# Fitting a minibinder to a hemerythrin-like domain

A tryptophan sits beside a pair of leucines on the helical surface of this target, a hemerythrin-like domain-containing protein from Eubacteriales. A 70-residue minibinder is modelled against that surface, meeting it with an N-terminal loop and two helices. Every structure and binding effect described here is computed, and none has been measured in a laboratory.

Target sequence: MERNNEGAEPMINEMVRKHHQQIRRAIQELQEDVYQEQEVVNNQLWIALRIGTLTGILNVHLKYEDEQLYPYLLQHPREEVRAISKVFKKEMGDLSLIFESYKDKYLKKPDELVKNSSQFIIDTNSILYEISKRVEKEEHELFPLLD

Starting binder: SNFSFFNLDEEDLKILEYIEELLKKYYPKLSEEEKDEVVKLIFKMVNADDSEEMEEIKDEMEEKLEESEQ

The two are predicted to dock like this:
Amino acid sequence: MERNNEGAEPMINEMVRKHHQQIRRAIQELQEDVYQEQEVVNNQLWIALRIGTLTGILNVHLKYEDEQLYPYLLQHPREEVRAISKVFKKEMGDLSLIFESYKDKYLKKPDELVKNSSQFIIDTNSILYEISKRVEKEEHELFPLLD
Amino acid sequence: SNFSFFNLDEEDLKILEYIEELLKKYYPKLSEEEKDEVVKLIFKMVNADDSEEMEEIKDEMEEKLEESEQ
């Protein structure tokens, strides 16, 4: 019955877009603290907290995608949707490993992110760019297929 | 899954937001020694293994900040 589809697709679409808004806000707040080396040194606490918040938001989003979004999309009647979803799921795993390595490098101890703040800024801008690219790609290529 | 992120849920995210707001109020007023202790707690919080540990660290942070008001 067509009524059964009405609740699943709008709910998934609303949730993943909510997560994307949270991700964008977390990225913006972190970027405000990593502008230059003196800001990194002065804001160590806020930077760590905001990376932790971004980590949590990403984990909630990724878990939702694994448990709700991808199971739905991988059984979609259209082959194009199934093919795109398979690629997006694989790429999600790759990005997660990169972000985990970044966290291990900088967040294990208080001194690590200030120890080489210029490299920290470079690595942080790189990972935030990659996350932003993934968010845009999902919105332009994946989420419209929920309509 | 092959990756090991801290498995935060929405309640844990609310804790992080609450702690950020709490620190905006209290952190500027802390001594340097108190600031160092709070920084260590934040690094413990962002590395917490589960929600139980997150909650324990939240409680420890609240106690530290309440003590600083005196």

Each variant is built on the best design so far and compared with it. All changes are made in the binder.

## 1. E10Y

Binder E10, in helix 1, only grazes target K18, H19 and V60. Going by the prediction, is E10Y something you'd regret ordering?

Not really; predicted binding is about the same. The tyrosine finds no steady partner. Binder L13 gains contact with target T53, while binder F6 loses its backbone hydrogen bond to target N59. Position 10 seems too peripheral to make use of a ring, and the starting design stays.

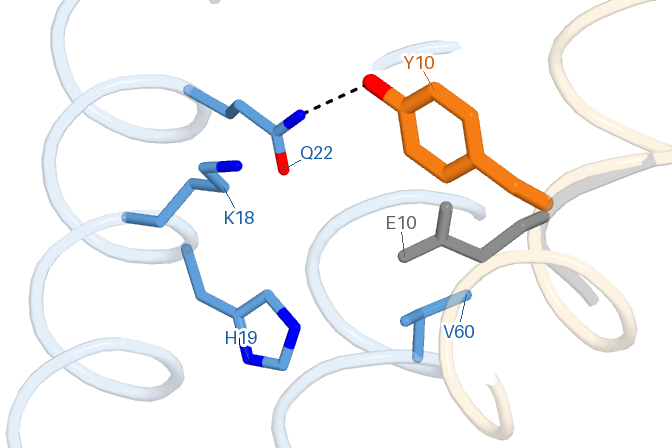
E10Y near target K18, H19, Q22 and V60, with the old side chain in gray, the new one in orange and target residues in blue. The close-ups each come from a single predicted structure, whose polar contacts are dashed; only those that persist from model to model count as bonds in the text.

## 2. L23M

Binder L23, further along helix 1, rests against target L45 and the tryptophan, W46. With L23M, would you expect a stronger or weaker binder?

Stronger, the prediction says. Methionine keeps those contacts and reaches target L49, and binder E10 settles against target V60. A slim, flexible chain may adapt more easily to this hydrophobic patch. L23M is carried forward.

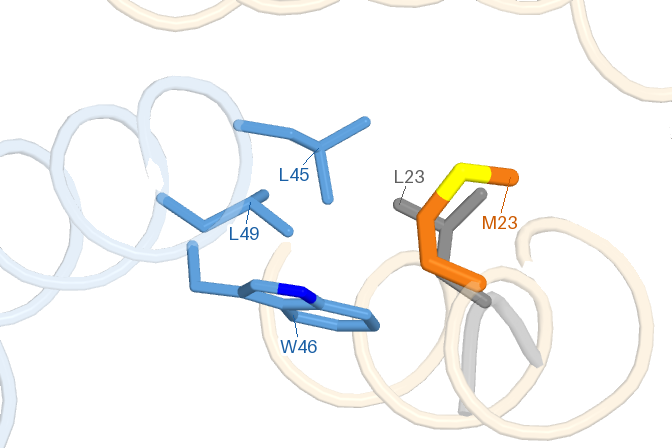
L23M beside target L45, W46 and L49.

## 3. M23I/V39I

Binder M23 covers target L45, W46 and L49, while binder V39, in helix 2, meets target Q44 and L45. Can M23I/V39I be regarded as beneficial for engaging the target?

No, it is predicted to be detrimental. Binder I39 adds target P110, but binder I23 lets go of target L45, and binder V46 loses target G52. Isoleucine branches close to the backbone and may fit stiffly at 23, though either change could be responsible. Neither is kept.

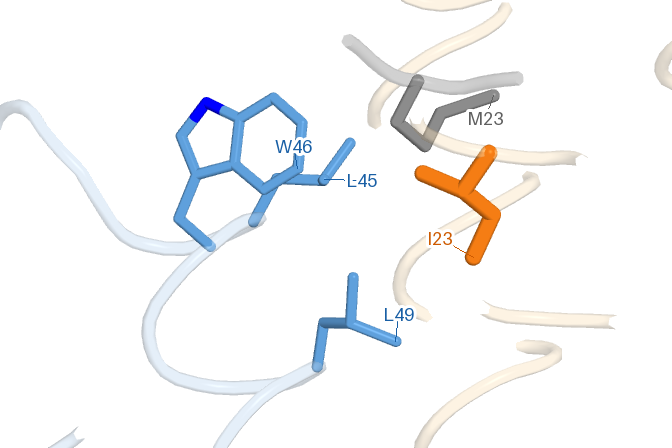
M23I beside target L45, W46 and L49.

## 4. L13D/F43M

Binder L13, in helix 1, lies over target G56 and I57. Binder F43, in helix 2, sits among target Q44, A48, L107 and P110. Does L13D/F43M enhance binding in the model?

No, it reduces predicted binding. The aspartate merely brushes target G56 and V60. The methionine keeps target L107 and P110 and adds L113, but leaves Q44 and A48. A charge on a nonpolar surface and the loss of a broad ring are both plausible costs, and both changes are dropped.

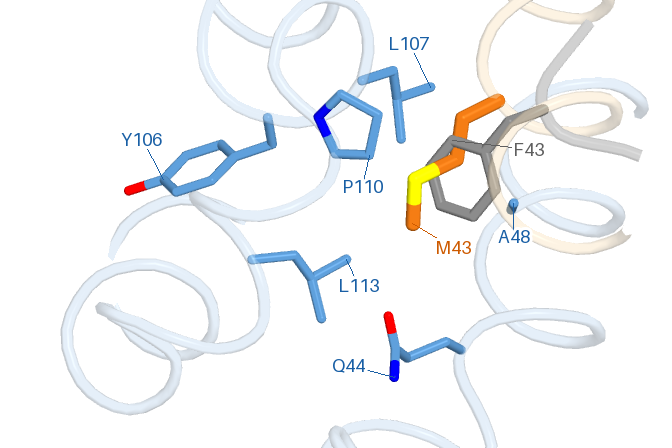
F43M among target Q44, A48, L107, P110 and L113.

## 5. L16F

Binder L16, in helix 1, has only a light touch on target L49, G52 and T53. Would you regret ordering L16F, judging by computed binding?

Probably; predicted binding gets worse. The ring does press against target G52 and T53, but binder E20 loses contact with target L49. The added bulk may hold the neighboring stretch of helix off the surface, so a loose contact need not mean spare room. Leucine stays.

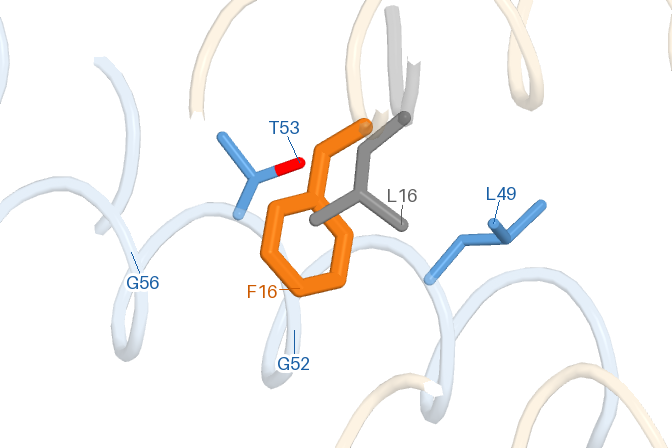
L16F facing target L49, G52, T53 and G56.

## 6. F3W/F5L

In the binder's loop, F3 leans on target D66, and F5 spreads across target T55, F99, E100 and K103. Would you expect F3W/F5L to make a stronger or weaker binder?

Neither; the prediction is comparable to before. The tryptophan hydrogen-bonds to target N59 and meets L62 and K63, while the leucine retains only target E100. The changes might offset each other, or both might matter little. The pair is not adopted.

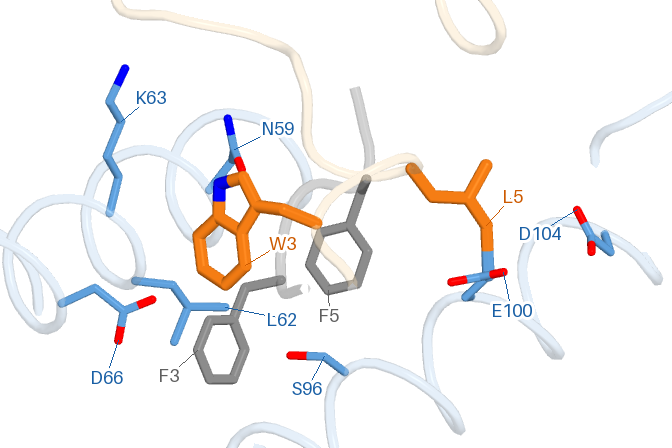
F3W/F5L near target N59, L62, K63, D66 and E100.

## 7. F5L

Here binder F5, with its contacts to target T55, F99, E100 and K103, is changed alone. Can F5L be regarded as beneficial?

No, it is predicted to be inconsequential. The leucine just skims target E100, yet the design holds up without a tryptophan at binder position 3 to compensate. The ring's contacts apparently contribute less than their spread suggests. With nothing gained, F5 remains.

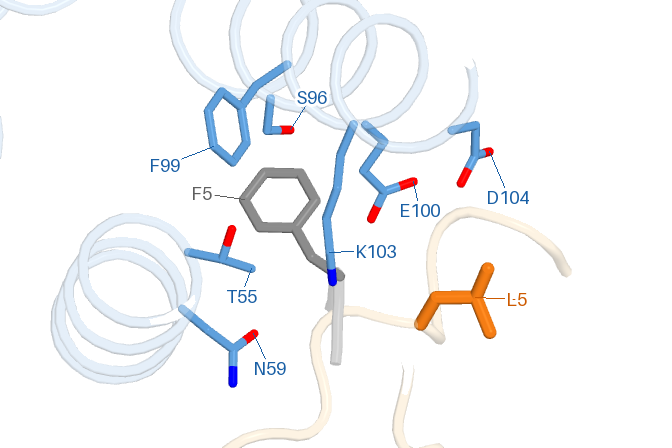
F5L near target T55, F99, E100 and K103.

## 8. F43V

Binder F43 spans target Q44 and A48 on one helix and L107 and P110 on another. Does F43V enhance modelled binding?

No, it sharply reduces predicted binding. Valine reaches only target P110, and binder M23 loses target L49. Valine is hydrophobic but probably far too short to bridge the helices. Since it is the only change, this variant points directly to F43 as an anchor, and the ring stays.

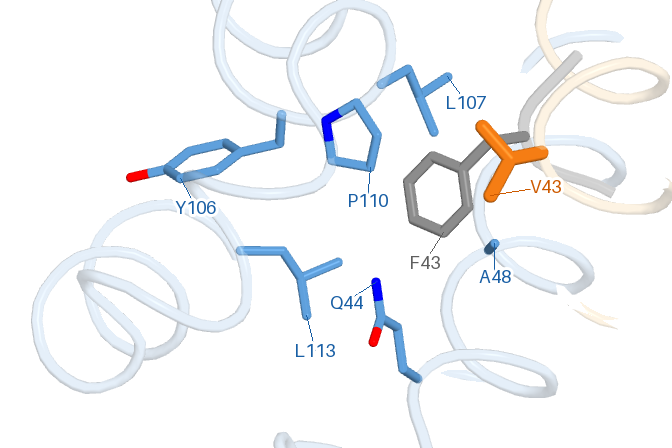
F43V among target Q44, A48, L107 and P110.

## 9. E10D/F43Y

Binder E10 touches target V60, and binder F43 contacts target Q44, A48, L107 and P110. Is E10D/F43Y an order you'd regret, on predicted binding?

Probably; the computed result is worse. The shorter aspartate hardly reaches target V60. The tyrosine trades target Q44 for K109, and binder E20 loses target L49. The hydroxyl may be awkward in a mostly nonpolar niche, although the aspartate cannot be ruled out. The pair is set aside.

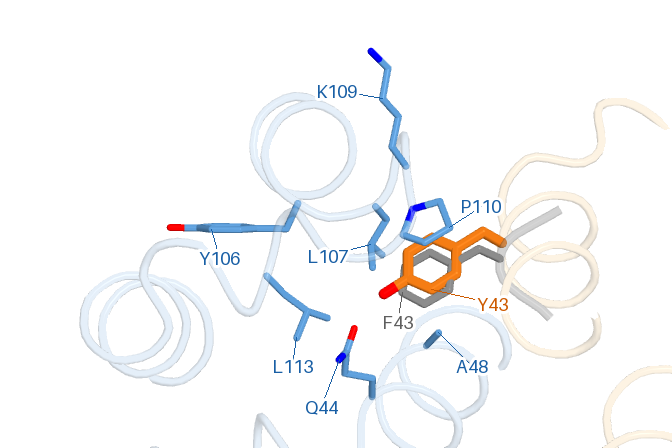
F43Y among target A48, L107, K109 and P110.

## 10. L8F/E20K

Binder L8, in the loop, makes a backbone hydrogen bond to target N59. Binder E20, in helix 1, touches target L49 and forms a salt bridge with R50, but lies near the like-charged E29. Would L8F/E20K be predicted to bind more strongly or more weakly?

Neither; it comes out comparable. The phenylalanine lies against target G56, and the old hydrogen bond is gone. The lysine keeps target L49 and hydrogen-bonds to T53. Losing a salt bridge may be balanced by losing a repulsion. Neither change is taken up.

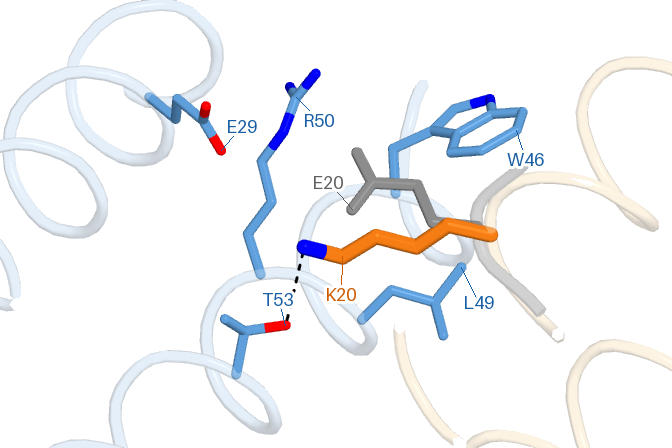
E20K near target E29, L49, R50 and T53.

## 11. F3H

Binder F3 rests on target D66, close to the start of the loop. Can the smaller, more polar ring of F3H be regarded as beneficial?

No, the model finds it inconsequential. Histidine makes no lasting contact with the target, which suggests that this end of the loop bears little load. The best design so far is unchanged.

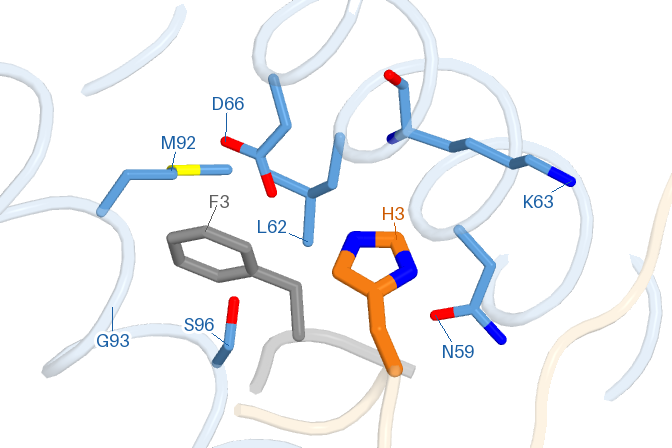
F3H near target N59, L62, K63 and D66.

## 12. F3P/M23N

Binder F3 contacts target D66, and binder M23 lies across target L45, W46 and L49. Does F3P/M23N enhance predicted binding?

No, it is essentially unaltered. Proline has no steady partner, while asparagine keeps target L45 and W46 but misses L49. The contacts do not explain why a polar residue does as well as methionine here. Fit may count for more than hydrophobicity at 23. Both changes are left behind.

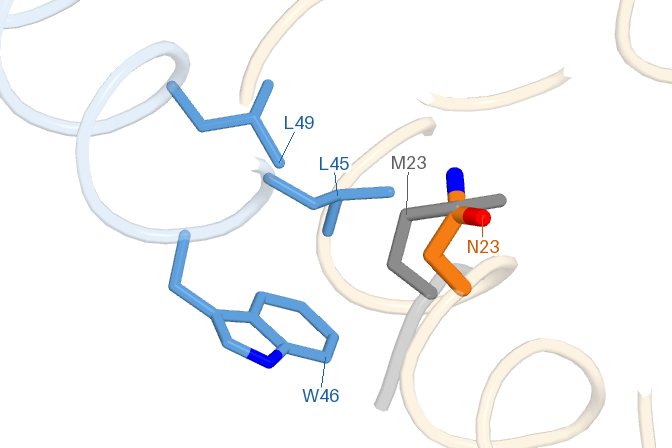
M23N beside target L45, W46 and L49.

## 13. E10Q

Binder E10 sits against target V60, and glutamine would keep its shape while removing its charge. Would the prediction make you regret ordering E10Q?

Not really; computed binding is about the same. Glutamine touches target V60 just as glutamate does, so the charge seems unimportant. E10 is retained.

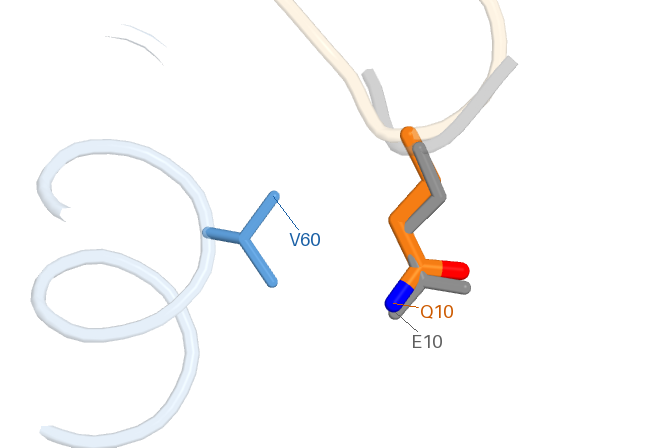
E10Q beside target V60.

## 14. M23W

Binder M23 meets the hydrophobic patch of target L45, W46 and L49. With M23W, would you expect a stronger or weaker binder?

Much weaker, according to the model. Tryptophan touches the same residues, but in the binder's other helix I42 loses target L45 and F43 loses target Q44. New contacts from binder E10 to target H19 and binder L13 to target V60 do not make up for it. The large, rigid ring probably crowds the patch and disturbs how helix 2 sits. Methionine stays.

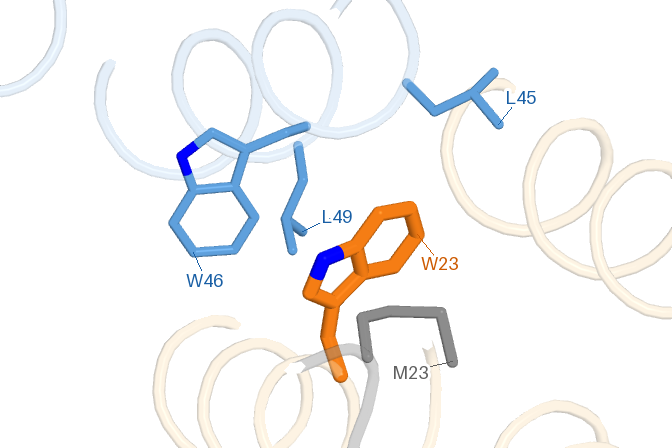
M23W beside target L45, W46 and L49.

## 15. F5Y/M23I

Binder F5 contacts target T55, F99, E100 and K103, and binder M23 contacts target L45, W46 and L49. Can F5Y/M23I be regarded as beneficial?

No, it is predicted to be severely detrimental, and the binder takes a different pose. The tyrosine now meets target K63, and the isoleucine keeps only target L45. This second setback involving M23I raises suspicion of early branching at 23, but neither variant isolates it. The pair is rejected.

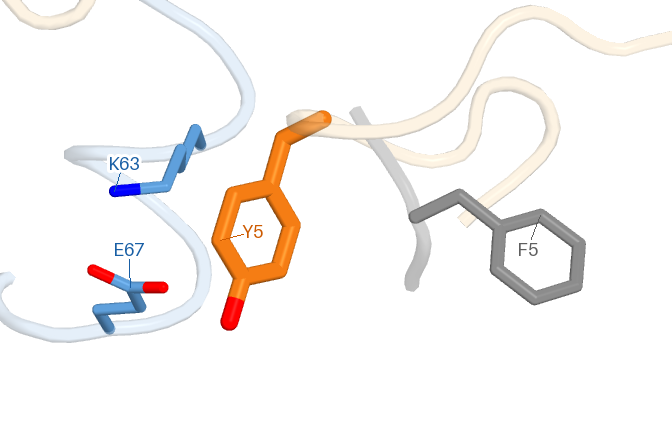
F5Y near target K63 and E67, with the earlier binder superimposed on this variant's pose.

## 16. S1V/E10Q

Binder S1, at the tip of the loop, has no steady partner, and binder E10 touches target V60. Does S1V/E10Q enhance binding in the prediction?

No, computed binding is much as before. Valine rests on target D66 and forms a backbone hydrogen bond to it, while glutamine keeps target V60. Binder M23 loses target L49 and binder F43 loses target Q44. A contact at a flexible chain end may be worth little, and neither change is kept.

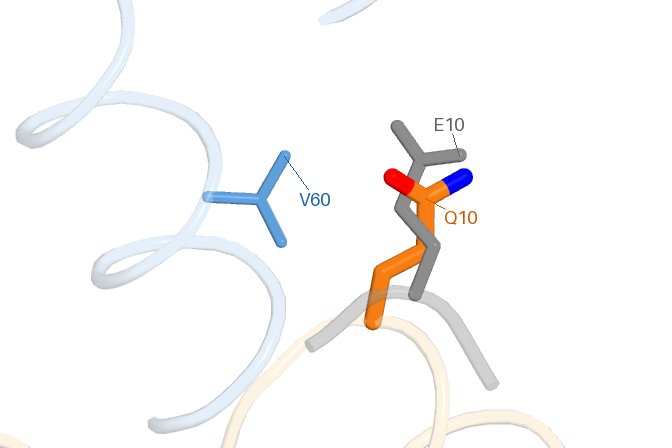
E10Q beside target V60.

## 17. S4G/I42M

Binder S4, in the loop, only brushes target N59. Binder I42, in helix 2, sits against target L45, A48 and L49. Is S4G/I42M something you'd regret ordering, given its predicted binding?

No, it improves predicted binding. Glycine just grazes target E100, and methionine keeps the partners isoleucine had. Binder L16 now settles on target L49, while binder M23 gives that contact up. Methionine may let the helices nest more comfortably, or glycine may relax the loop; the credit cannot be divided. Both are carried forward.

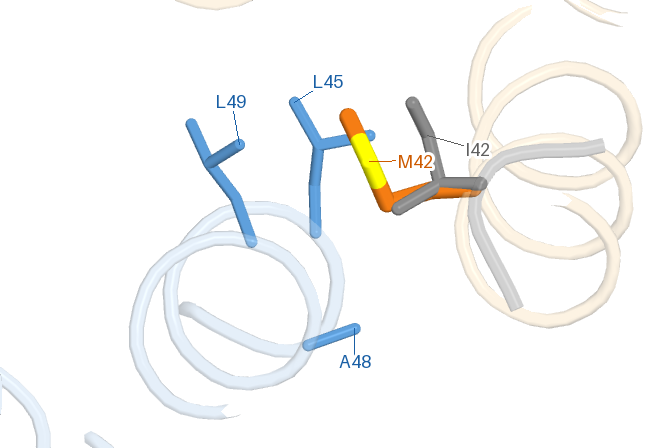
I42M beside target L45, A48 and L49.

## 18. M42Q/F43L

Binder M42 contacts target L45, A48 and L49, and its neighbor F43 contacts target Q44, A48, L107 and P110. With M42Q/F43L, would you expect a stronger or weaker binder?

Far weaker, in the prediction. The model cannot place the binder reliably, so no new contacts can be read. A polar amide on a hydrophobic patch and a smaller residue at the anchor could each undermine helix 2. Neither change is kept.

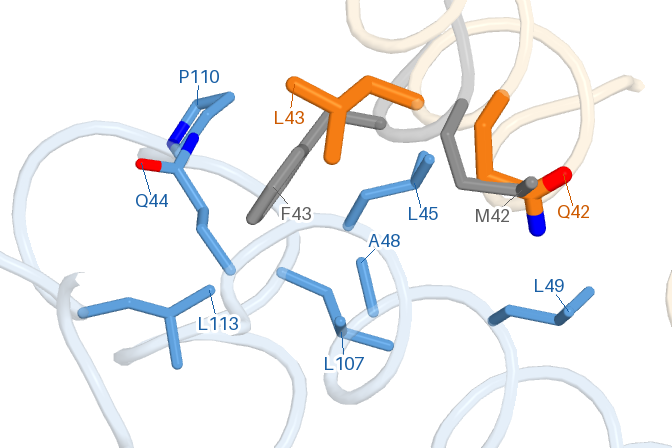
M42Q/F43L with target L45, A48, L49, L107 and P110.

## What the predictions favor

The best design overall is variant 17, which carries S4G/L23M/I42M. It is predicted to bind far better than the starting design, with a confidently modelled interface.

Final binder: SNFGFFNLDEEDLKILEYIEELMKKYYPKLSEEEKDEVVKLMFKMVNADDSEEMEEIKDEMEEKLEESEQ

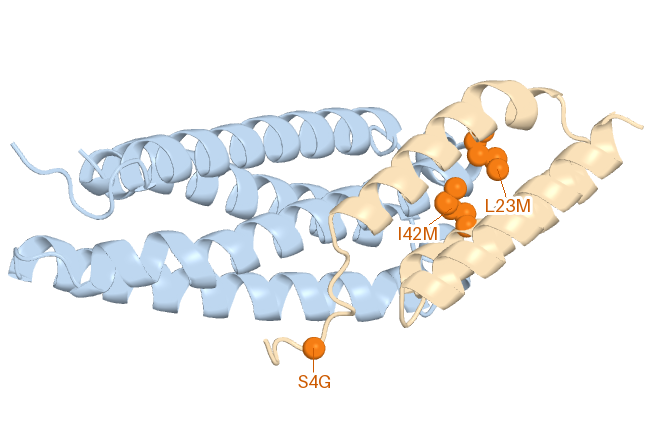
The whole final complex, with the target in pale blue, the binder in pale orange and the side chains that differ from the start as orange spheres.

The predictions favor phenylalanine at binder position 43, bridging target Q44 and A48 to L107 and P110. Every variant that replaces it fares worse, although only valine is tested alone. Nearby, binder V46 touches target A48, G52 and L107, and binder N47 hydrogen-bonds to the backbone of target L107; neither is varied.

Over target L45, W46, A48 and L49, the predictions favor slim, flexible side chains: methionine at binder 23 and, with S4G alongside, at 42. Leucine suits binder positions 13 and 16, which cover target G56 and G52. The loop and binder position 10 accept several substitutions with little predicted effect, and even the salt bridge from binder E20 appears replaceable.

The clearest things to avoid are a small residue at binder 43, tryptophan at 23 and phenylalanine at 16. Isoleucine at 23, aspartate at 13 and glutamine at 42 are also suspect, on evidence from paired changes only. In these models, the target favors a close hydrophobic fit from both binder helices, with a broad ring at 43 and no added bulk at 16 or 23.